Designing a minibinder against a Pseudomonas TriTu family immunity protein

The target is a TriTu family immunity protein from Pseudomonas, or possibly one domain of it. The binding site lies mostly on beta strands, where hydrophobic patches sit among charged side chains. All structures and outcomes here come from a structural model, so they are plausible predictions that no experiment has checked.

Target sequence: MFIEILAWLDVNSKRKLELNENELSSSAVINIDDECNLARLTLWDDDSCVIEAVNVDTGSYIINERYEIKDLQGFIDVFGKFNAVLK

Starting binder, 93 residues: SRPRRARALASFFVPMRQESALRLKAALREAGVRVLNVEVPSDPLGRKLAENPTPNTRRIEPPPEEGAELIRFIVAEERAERALAVIERFLAQ

Co-folded model of the target and the binder:
């Protein structure tokens, strides 16, 4: 369902989606760089998703979680959690 | 339908060729360490993590190798010490 999630993100995220393909993996990445946080959502083609955010000044993790996505709603929940961290 | 619950994670950043990274992934698996994800990070957060090592984000510097890229291996934190031992052994060959 990697492709279905990518289609949903293209319509719904409003953020730049960067695609990475190489011998190690295929993934889609959303990066956020603001005054306070560096954050990244990574979706791999095996339907795993990692959400990460660190404080810019300290480098300490705010969130560092991995999920195995079972359906589109499960991804939408993870994406919502990712966005909530950035408030 | 809920995604599976989050686990504590550890990352290892190692400069190496991608083909070597695939062999290291296999060596980790043979030693009982599942590599949850492997990537070539090029983004600001990946750079920050690689440059500011913590107990959960370690950087290992092998001798220089032509064509090496910075590779990130993500494992469960509970496997981190075993992963480190395997990585160091692999790189010493």
């Amino acid at each position: 369902m990697f492709i279905e999630i990518l289609a949903w993100l293209d319509v719904n995220s409003k953020r730049k989606l960067e695609l990475n393909e190489n011998e190690l993996s295929s993934s889609a990445v959303i990066n956020i760089d603001d005054e306070c946080n560096l954050a990244r959502l990574t979706l791999w083609d095996d339907d795993s998703c990692v959400i990460e955010a660190v404080n810019v000044d300290t480098g300490s993790y705010i969130i560092n979680e991995r999920y195995e996505i079972k359906d589109l709603q499960g991804f939408i929940d993870v994406f919502g959690k990712f966005n909530a961290v950035l408030k | 339908s809920r995604p599976r619950r989050a686990r504590a994670l550890a990352s290892f950043f190692v400069p190496m060729r991608q083909e070597s990274a695939l062999r290291l992934k296999a060596a980790l698996r043979e030693a009982g360490v599942r590599v949850l994800n492997v990537e070539v990070p090029s983004d600001p957060l990946g750079r920050k993590l690689a440059e500011n090592p913590t107990p959960n984000t370690r950087r290992i510097e092998p001798p220089p190798e032509e064509g090496a890229e910075l590779i990130r291996f993500i494992v469960a934190e509970e496997r981190a010490e075993r992963a480190l031992a395997v990585i160091e052994r692999f790189l010493a060959q």

At the start, the binder's first helix rests on target Leu24, its second strand runs past target Trp44 and Arg66, and its second helix lies over target Leu38, Arg40 and Tyr61. Edits always name binder residues. Each mutant is made from, and compared with, the current lead, which is initially the starting design.

1. Lys48→Phe is predicted to boost binding. In the second helix, lysine touches target Leu38 and hydrogen-bonds to the backbone of Val56. Phenylalanine gives up that bond but lies against target Leu38, Val54, Val56 and Gly59. This largely nonpolar patch probably suits a ring better than a charged chain. The mutant becomes the current lead.

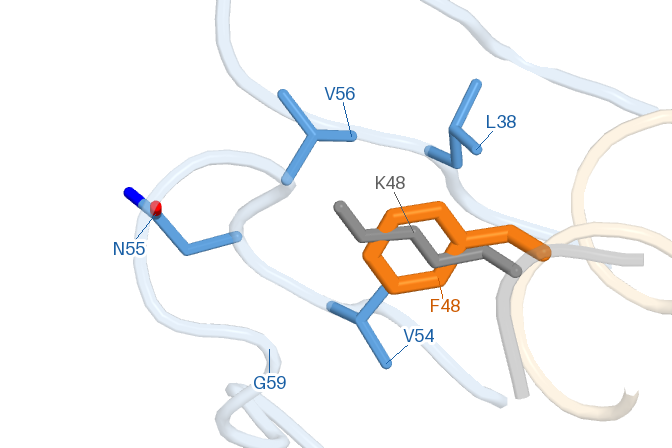
Lys48→Phe, with the old side chain gray, the new one orange, and target residues including Leu38, Val54 and Val56 blue. The close-ups each come from a single predicted structure, whose polar contacts are dashed; the description keeps to bonds found in a majority of the models.

2. Ala21→Gln + Leu45→Phe + Phe48→Leu + Leu49→Ala ranks far lower. In the current lead, position 21 touches target Leu24, while the other three cover the surface around target Leu38 and Tyr61. The mutant cannot be placed reliably on the target, so there are no new contacts to explain the result.

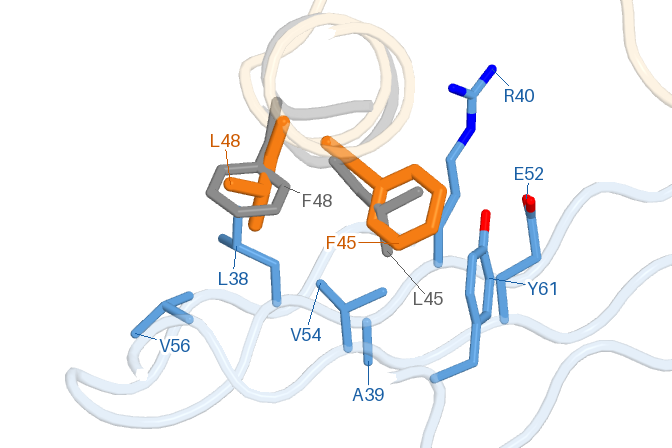
Leu45→Phe and Phe48→Leu with target Leu38, Arg40, Val54 and Tyr61.

3. Arg2→Lys + Arg7→Lys + Leu9→Arg + Glu39→Leu is predicted to bind much more weakly. Neither lysine makes a lasting contact, though Arg9 adds hydrogen bonds to target Asn64. Leu39, in the second strand, still touches target Trp44 but cannot form the salt bridge to Arg40. That lost charge pair is one plausible cause.

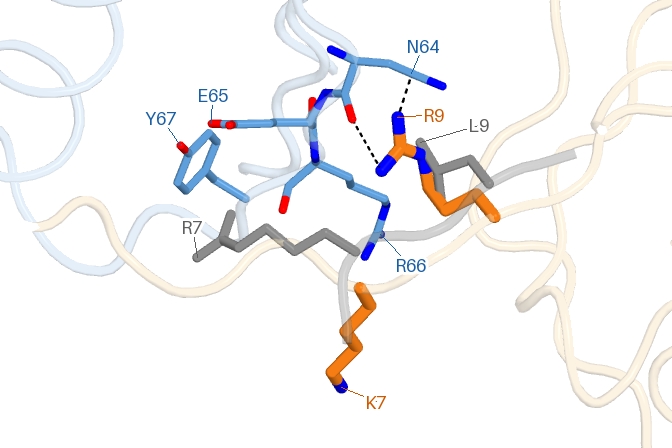
Leu9→Arg and Arg7→Lys beside target Asn64, Glu65, Arg66 and Tyr67.

4. Arg2→Phe + Leu36→Val + Val38→Glu + Glu39→Ser is predicted to be very harmful. Phe2 reaches target Tyr67 and its neighbours, and position 36 moves from target Arg66 to Trp44. Glu38 takes over the salt bridge to target Arg40 from position 39, abandoning target Leu24 and a backbone bond to Ser25. The first helix also loses contacts, suggesting a shifted and poorer fit.

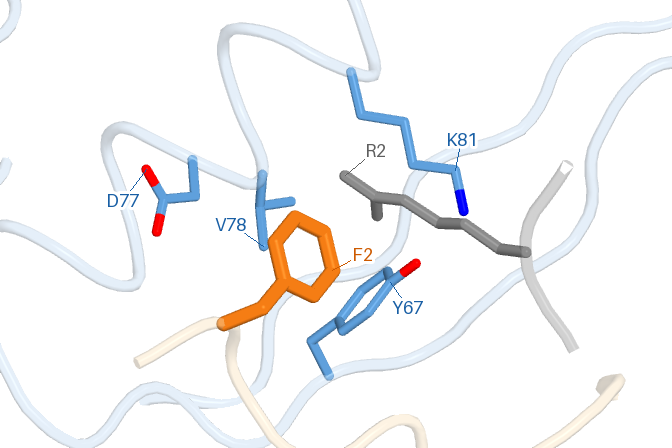
Arg2→Phe near target Tyr67, Asp77, Val78 and Lys81, with the old binder laid onto the new pose.

5. Pro44→Arg + Leu45→Phe ranks higher. Near the start of the second helix, proline only grazes the target, whereas arginine forms a salt bridge with target Asp33 and leans on Leu38. Phe45 keeps leucine's contacts with target Leu38, Ala39, Arg40 and Glu52 and adds Val54. Either the charge pair or the wider packing could help, and both edits enter the current lead.

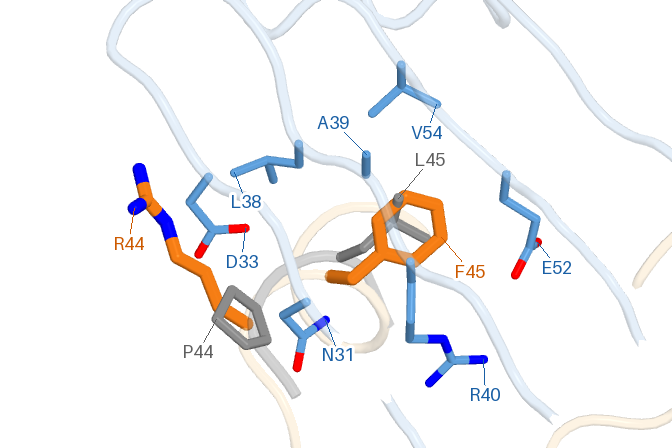
Leu45→Phe and Pro44→Arg against target Asp33, Leu38, Arg40 and Val54.

6. Arg4→Phe + Ala6→Met + Gln18→Arg + Asn37→Leu is predicted to diminish binding sharply. The binder's N-terminal loop loses a salt bridge to target Glu68 and backbone bonds to Glu68 and Arg66. Arg18 lacks glutamine's bond to the target's Glu23 backbone, and Leu37 cannot hydrogen-bond to target Ser48 or Arg66. These polar losses may add up.

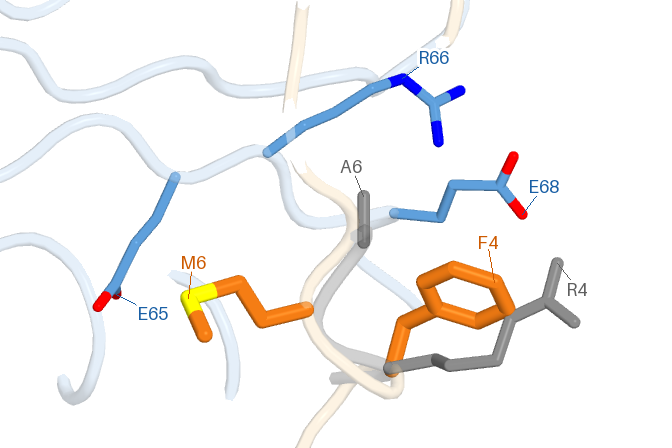
Arg4→Phe and Ala6→Met beside target Glu65, Arg66 and Glu68.

7. With Asp43→Asn + Phe45→Ala, the design ranks far lower. In the loop before the second helix, neutral asparagine keeps the hydrogen bond to target Asn31 but loses the salt bridge to Arg40. Alanine reaches only target Arg40, leaving the rest of the ring's patch. Lost charge and lost bulk are both reasonable explanations.

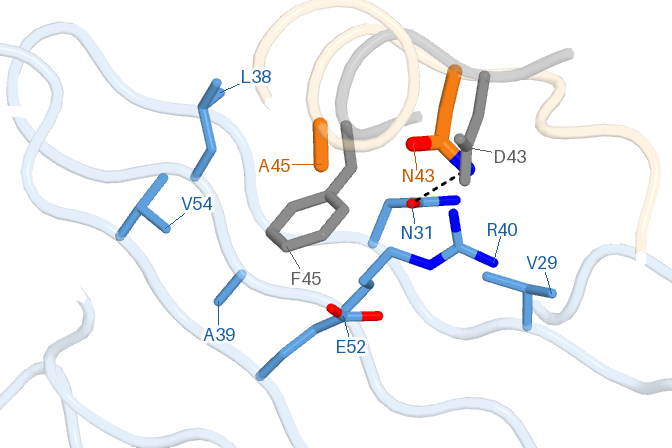
Phe45→Ala and Asp43→Asn with target Asn31, Leu38, Arg40 and Val54.

8. Arg7→Gln + Leu9→Val + Val38→Leu + Pro41→Ala is predicted to bind more tightly. Arg7 has no stable partner, but Gln7 lies against target Arg66 and hydrogen-bonds to it, including backbone to backbone. Removing a positive charge may ease that approach. Val9 keeps target Arg66 but leaves Asn64, binder Leu38 preserves the contacts with target Leu24 and Ser25, and position 41 stays off the interface. No edit is isolated, and all four join the current lead.

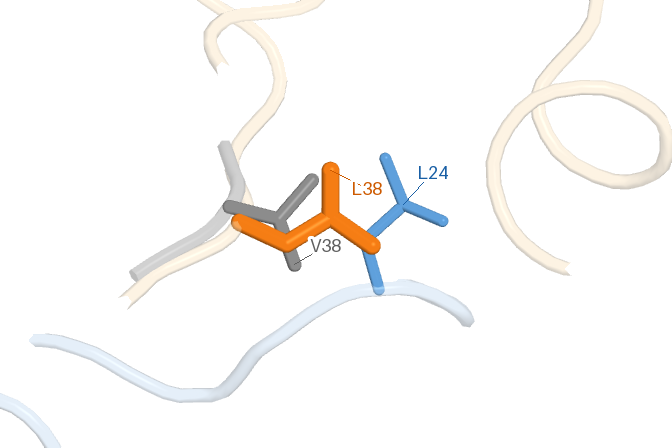
Val38→Leu next to target Leu24.

9. Asn37→Arg is predicted to be very harmful. Asparagine, in the second strand, rests on target Trp44 and hydrogen-bonds to Ser48 and Arg66. Arginine keeps the tryptophan contact and gains a salt bridge to target Asp46, but loses both hydrogen bonds. This spot apparently prefers a short, well-placed amide even to a new charge pair.

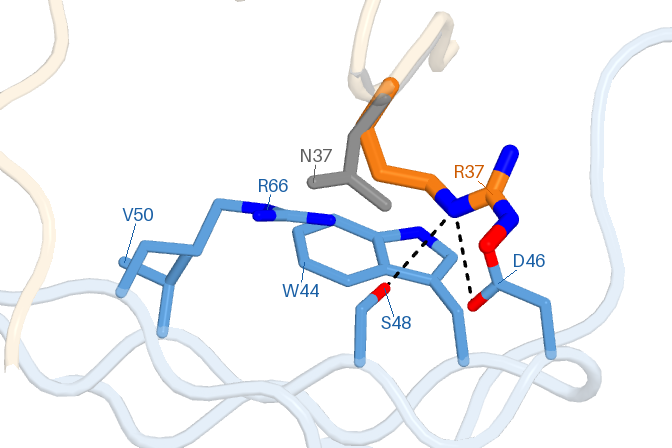
Asn37→Arg among target Trp44, Asp46, Ser48 and Arg66.

10. Ala6→Tyr + Asp43→Tyr ranks lower. Tyr6 touches target Glu65 and Tyr67, as alanine does. Tyr43 still lies against target Arg40, but without the salt bridge or the hydrogen bond to Asn31. The contacts point to position 43 as the likelier cause, with aromatic packing a poor substitute for a carboxylate.

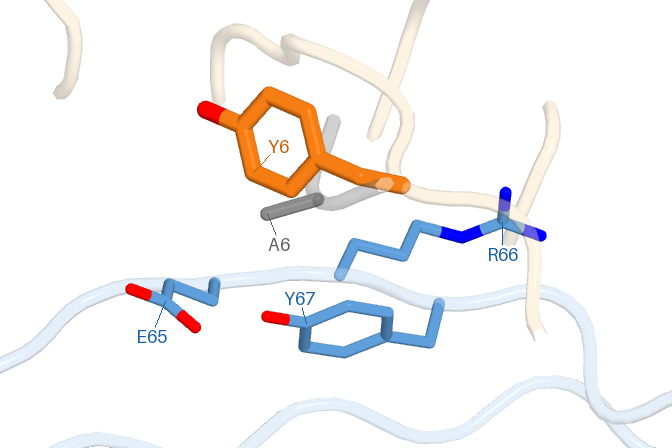
Ala6→Tyr beside target Glu65, Arg66 and Tyr67.

11. Phe48→Leu + Ile71→Leu is predicted to bind more weakly. Leu48 retains target Val56 but no longer reaches Leu38, Val54 or Gly59. In the fourth strand, position 71 touches target Leu24 with either side chain. Thinner coverage of the nonpolar patch probably matters more, although the edits are not separated.

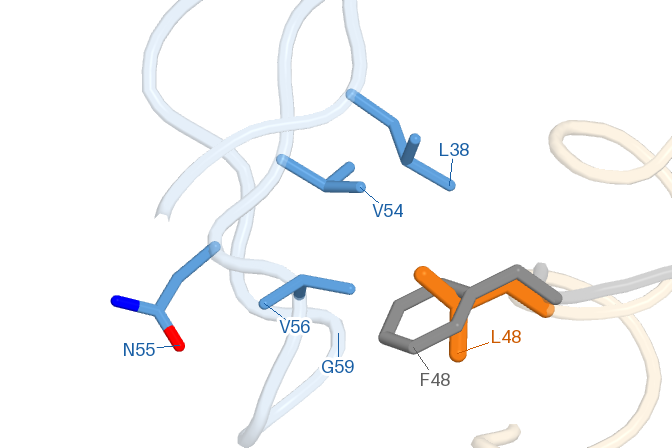
Phe48→Leu over target Leu38, Val54, Val56 and Gly59.

12. Leu38→Phe + Glu39→Arg + Arg44→Lys + Phe48→Leu ranks much lower. Binder positions 38 and 44 keep their partners, while Leu48 touches only target Val54. Arg39 gains a hydrogen bond to target Thr42 but puts a positive charge beside Arg40, where glutamate makes a salt bridge. Repulsion plausibly compounds the reduced packing.

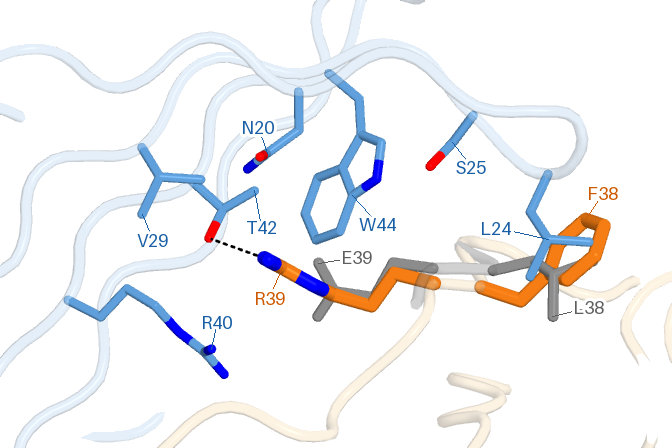
Glu39→Arg and Leu38→Phe with target Leu24, Ser25, Arg40 and Thr42.

13. Arg4→Tyr + Asn37→Tyr + Phe45→Ile + Thr57→Leu is predicted to diminish binding greatly. Tyr37 and Ile45 keep their predecessors' partners, Tyr4 moves from target Tyr67 to Glu68, and Leu57 settles on target Tyr61. Binder Ala6, Gln7 and Ala21 lose some packing, but the contacts do not clearly explain so large a drop.

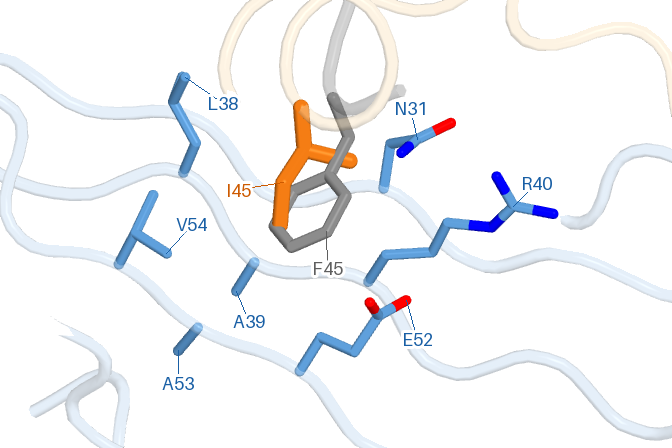
Phe45→Ile against target Leu38, Arg40, Glu52 and Val54.

14. The first-helix pair Ala21→Leu + Leu22→Ile is predicted to be harmful. Both original residues touch target Leu24. Leu21 still does, but Ile22 loses its hold, as does the binder's unedited Ile71. The cluster around this target leucine seems to depend on shape as well as hydrophobicity.

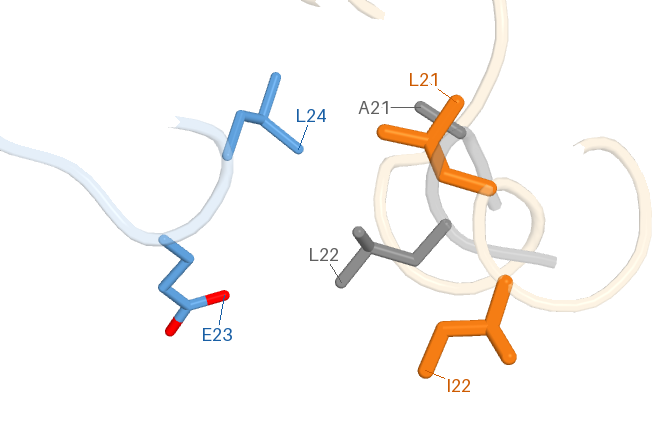
Ala21→Leu and Leu22→Ile beside target Glu23 and Leu24.

15. Arg4→Tyr + Gln18→Val + Ala21→Met + Arg72→Tyr ranks far lower. Tyr4 spreads from target Tyr67 onto the helix bearing Asp77. Meanwhile Val18 cannot bond to the target's Glu23 backbone, Met21 leaves target Leu24, and Tyr72 replaces a salt bridge to target Glu52 with a hydrogen bond. Extra packing at the edge apparently fails to offset the losses.

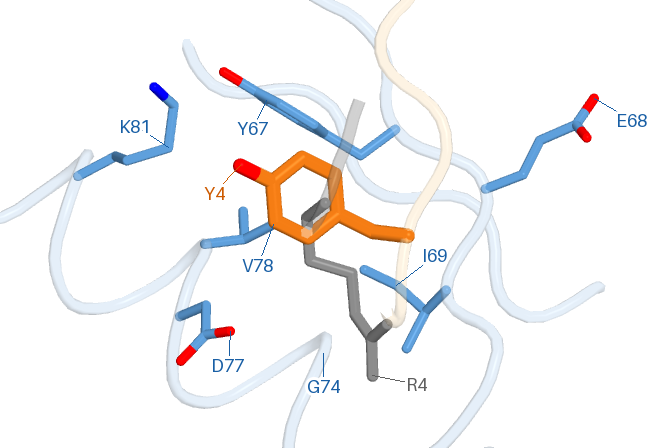
Arg4→Tyr near target Tyr67, Ile69, Asp77 and Val78, with the old binder laid onto the new pose.

16. Asp43→Trp + Phe45→Gly is predicted to bind more weakly. Tryptophan touches target Arg40 but loses the salt bridge and the bond to Asn31. Glycine, with no side chain, only brushes target Leu38 and may also loosen the helix. Either edit could be responsible.

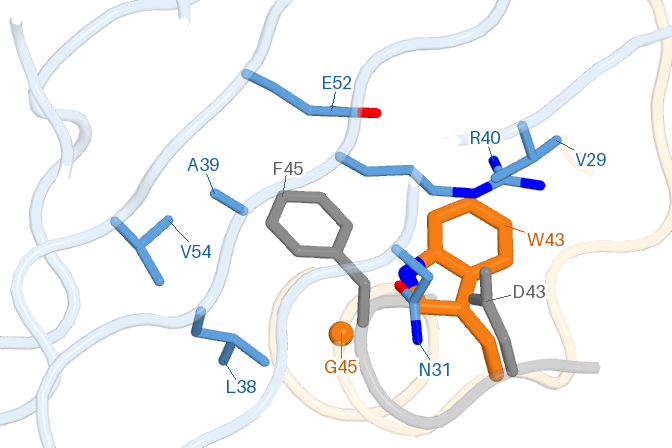
Phe45→Gly and Asp43→Trp with target Asn31, Leu38, Arg40 and Glu52.

17. Val9→Asp + Gln18→Lys + Phe45→Val + Thr57→Met ranks lower. Asp9 stays against target Arg66 without forming a salt bridge, and Met57 gains packing on target Tyr61. Lys18 loses the bond to the target's Glu23 backbone, Val45 falls short of target Glu52 and Val54, and binder Gln7 loses its backbone pairing. The cost may be shared among these changes.

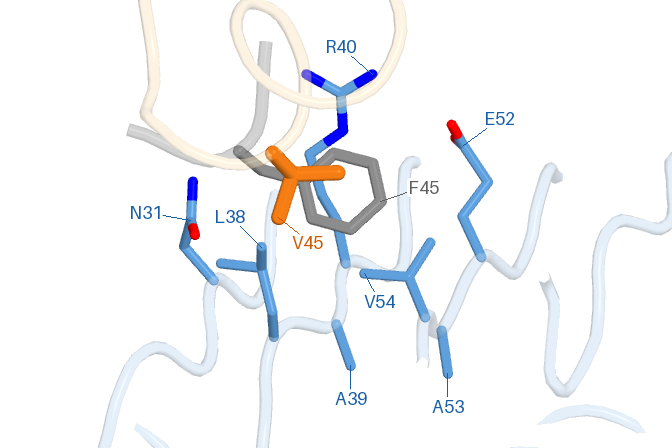
Phe45→Val with target Leu38, Ala39, Arg40, Glu52 and Val54.

18. Asn37→Leu + Leu49→Gly is predicted to diminish binding sharply. Leucine resembles asparagine in size and still meets target Trp44, but cannot hydrogen-bond to Ser48 or Arg66. Gly49 removes a second-helix contact with target Tyr61. The result fits a preference for asparagine at 37, though glycine may contribute.

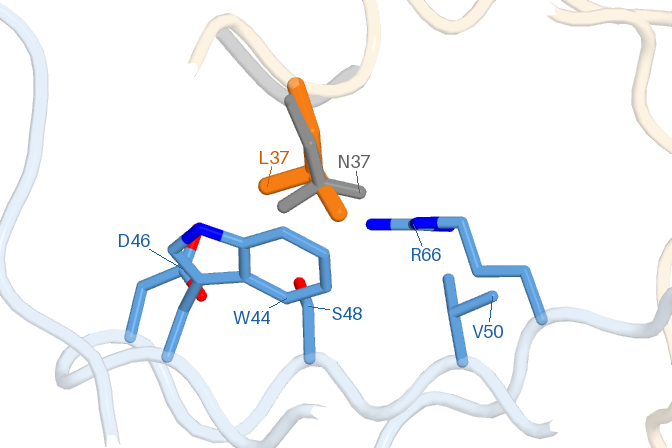
Asn37→Leu among target Trp44, Ser48, Val50 and Arg66.

19. Phe45→Leu is predicted to be harmless, ranking about the same. Leucine loses target Ala39 but still spans Leu38, Arg40, Glu52 and Val54, so an aromatic ring seems unnecessary. This suggests that Arg44 supplies much of the gain in mutant 5. The current lead keeps Phe45.

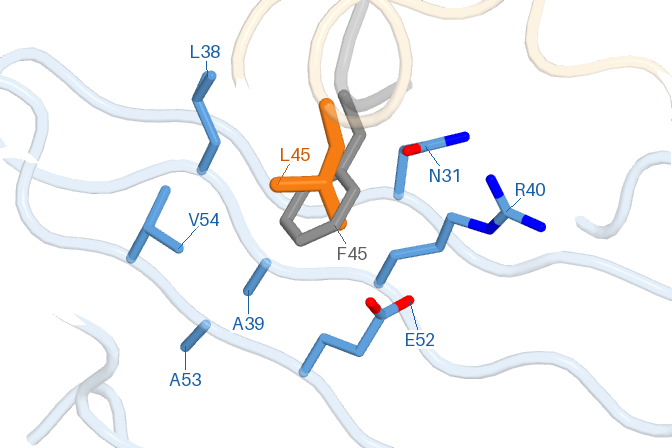
Phe45→Leu against target Leu38, Arg40, Glu52 and Val54.

The best design is mutant 8, which ranks far higher than the start and has a confidently predicted interface. It carries Arg7→Gln + Leu9→Val + Val38→Leu + Pro41→Ala + Pro44→Arg + Leu45→Phe + Lys48→Phe.

Final sequence: SRPRRAQAVASFFVPMRQESALRLKAALREAGVRVLNLEVASDRFGRFLAENPTPNTRRIEPPPEEGAELIRFIVAEERAERALAVIERFLAQ

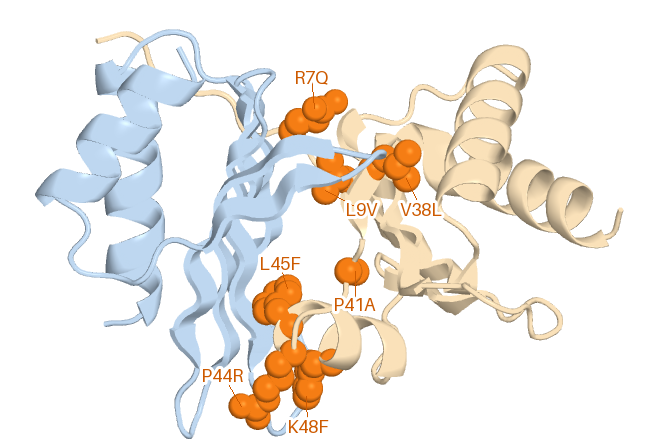
The final complex, with the target pale blue, the binder pale orange, and side chains that differ from the start as orange spheres.

Against this target, the predictions favor broad hydrophobic coverage of target Leu38, Val54 and Val56, with phenylalanine at binder position 48 and phenylalanine or leucine at 45. Around that patch they favor complementary charges: binder Glu39 and Asp43 for target Arg40, binder Arg44 for target Asp33, and binder Arg72 for target Glu52. Support for these pairs comes from combined edits, so their individual worth is less certain.

Elsewhere, the predictions favor asparagine at binder position 37, bonded to target Ser48 and Arg66. The best design also pairs binder Gln7 with target Arg66 and surrounds target Leu24 with binder Gln18, Ala21, Leu22, Leu38 and Ile71. The predictions argue against small residues at 45, removing the acids at 39 and 43, replacing Asn37, disturbing the cluster around target Leu24, and trading central contacts for extra packing by the N-terminal loop.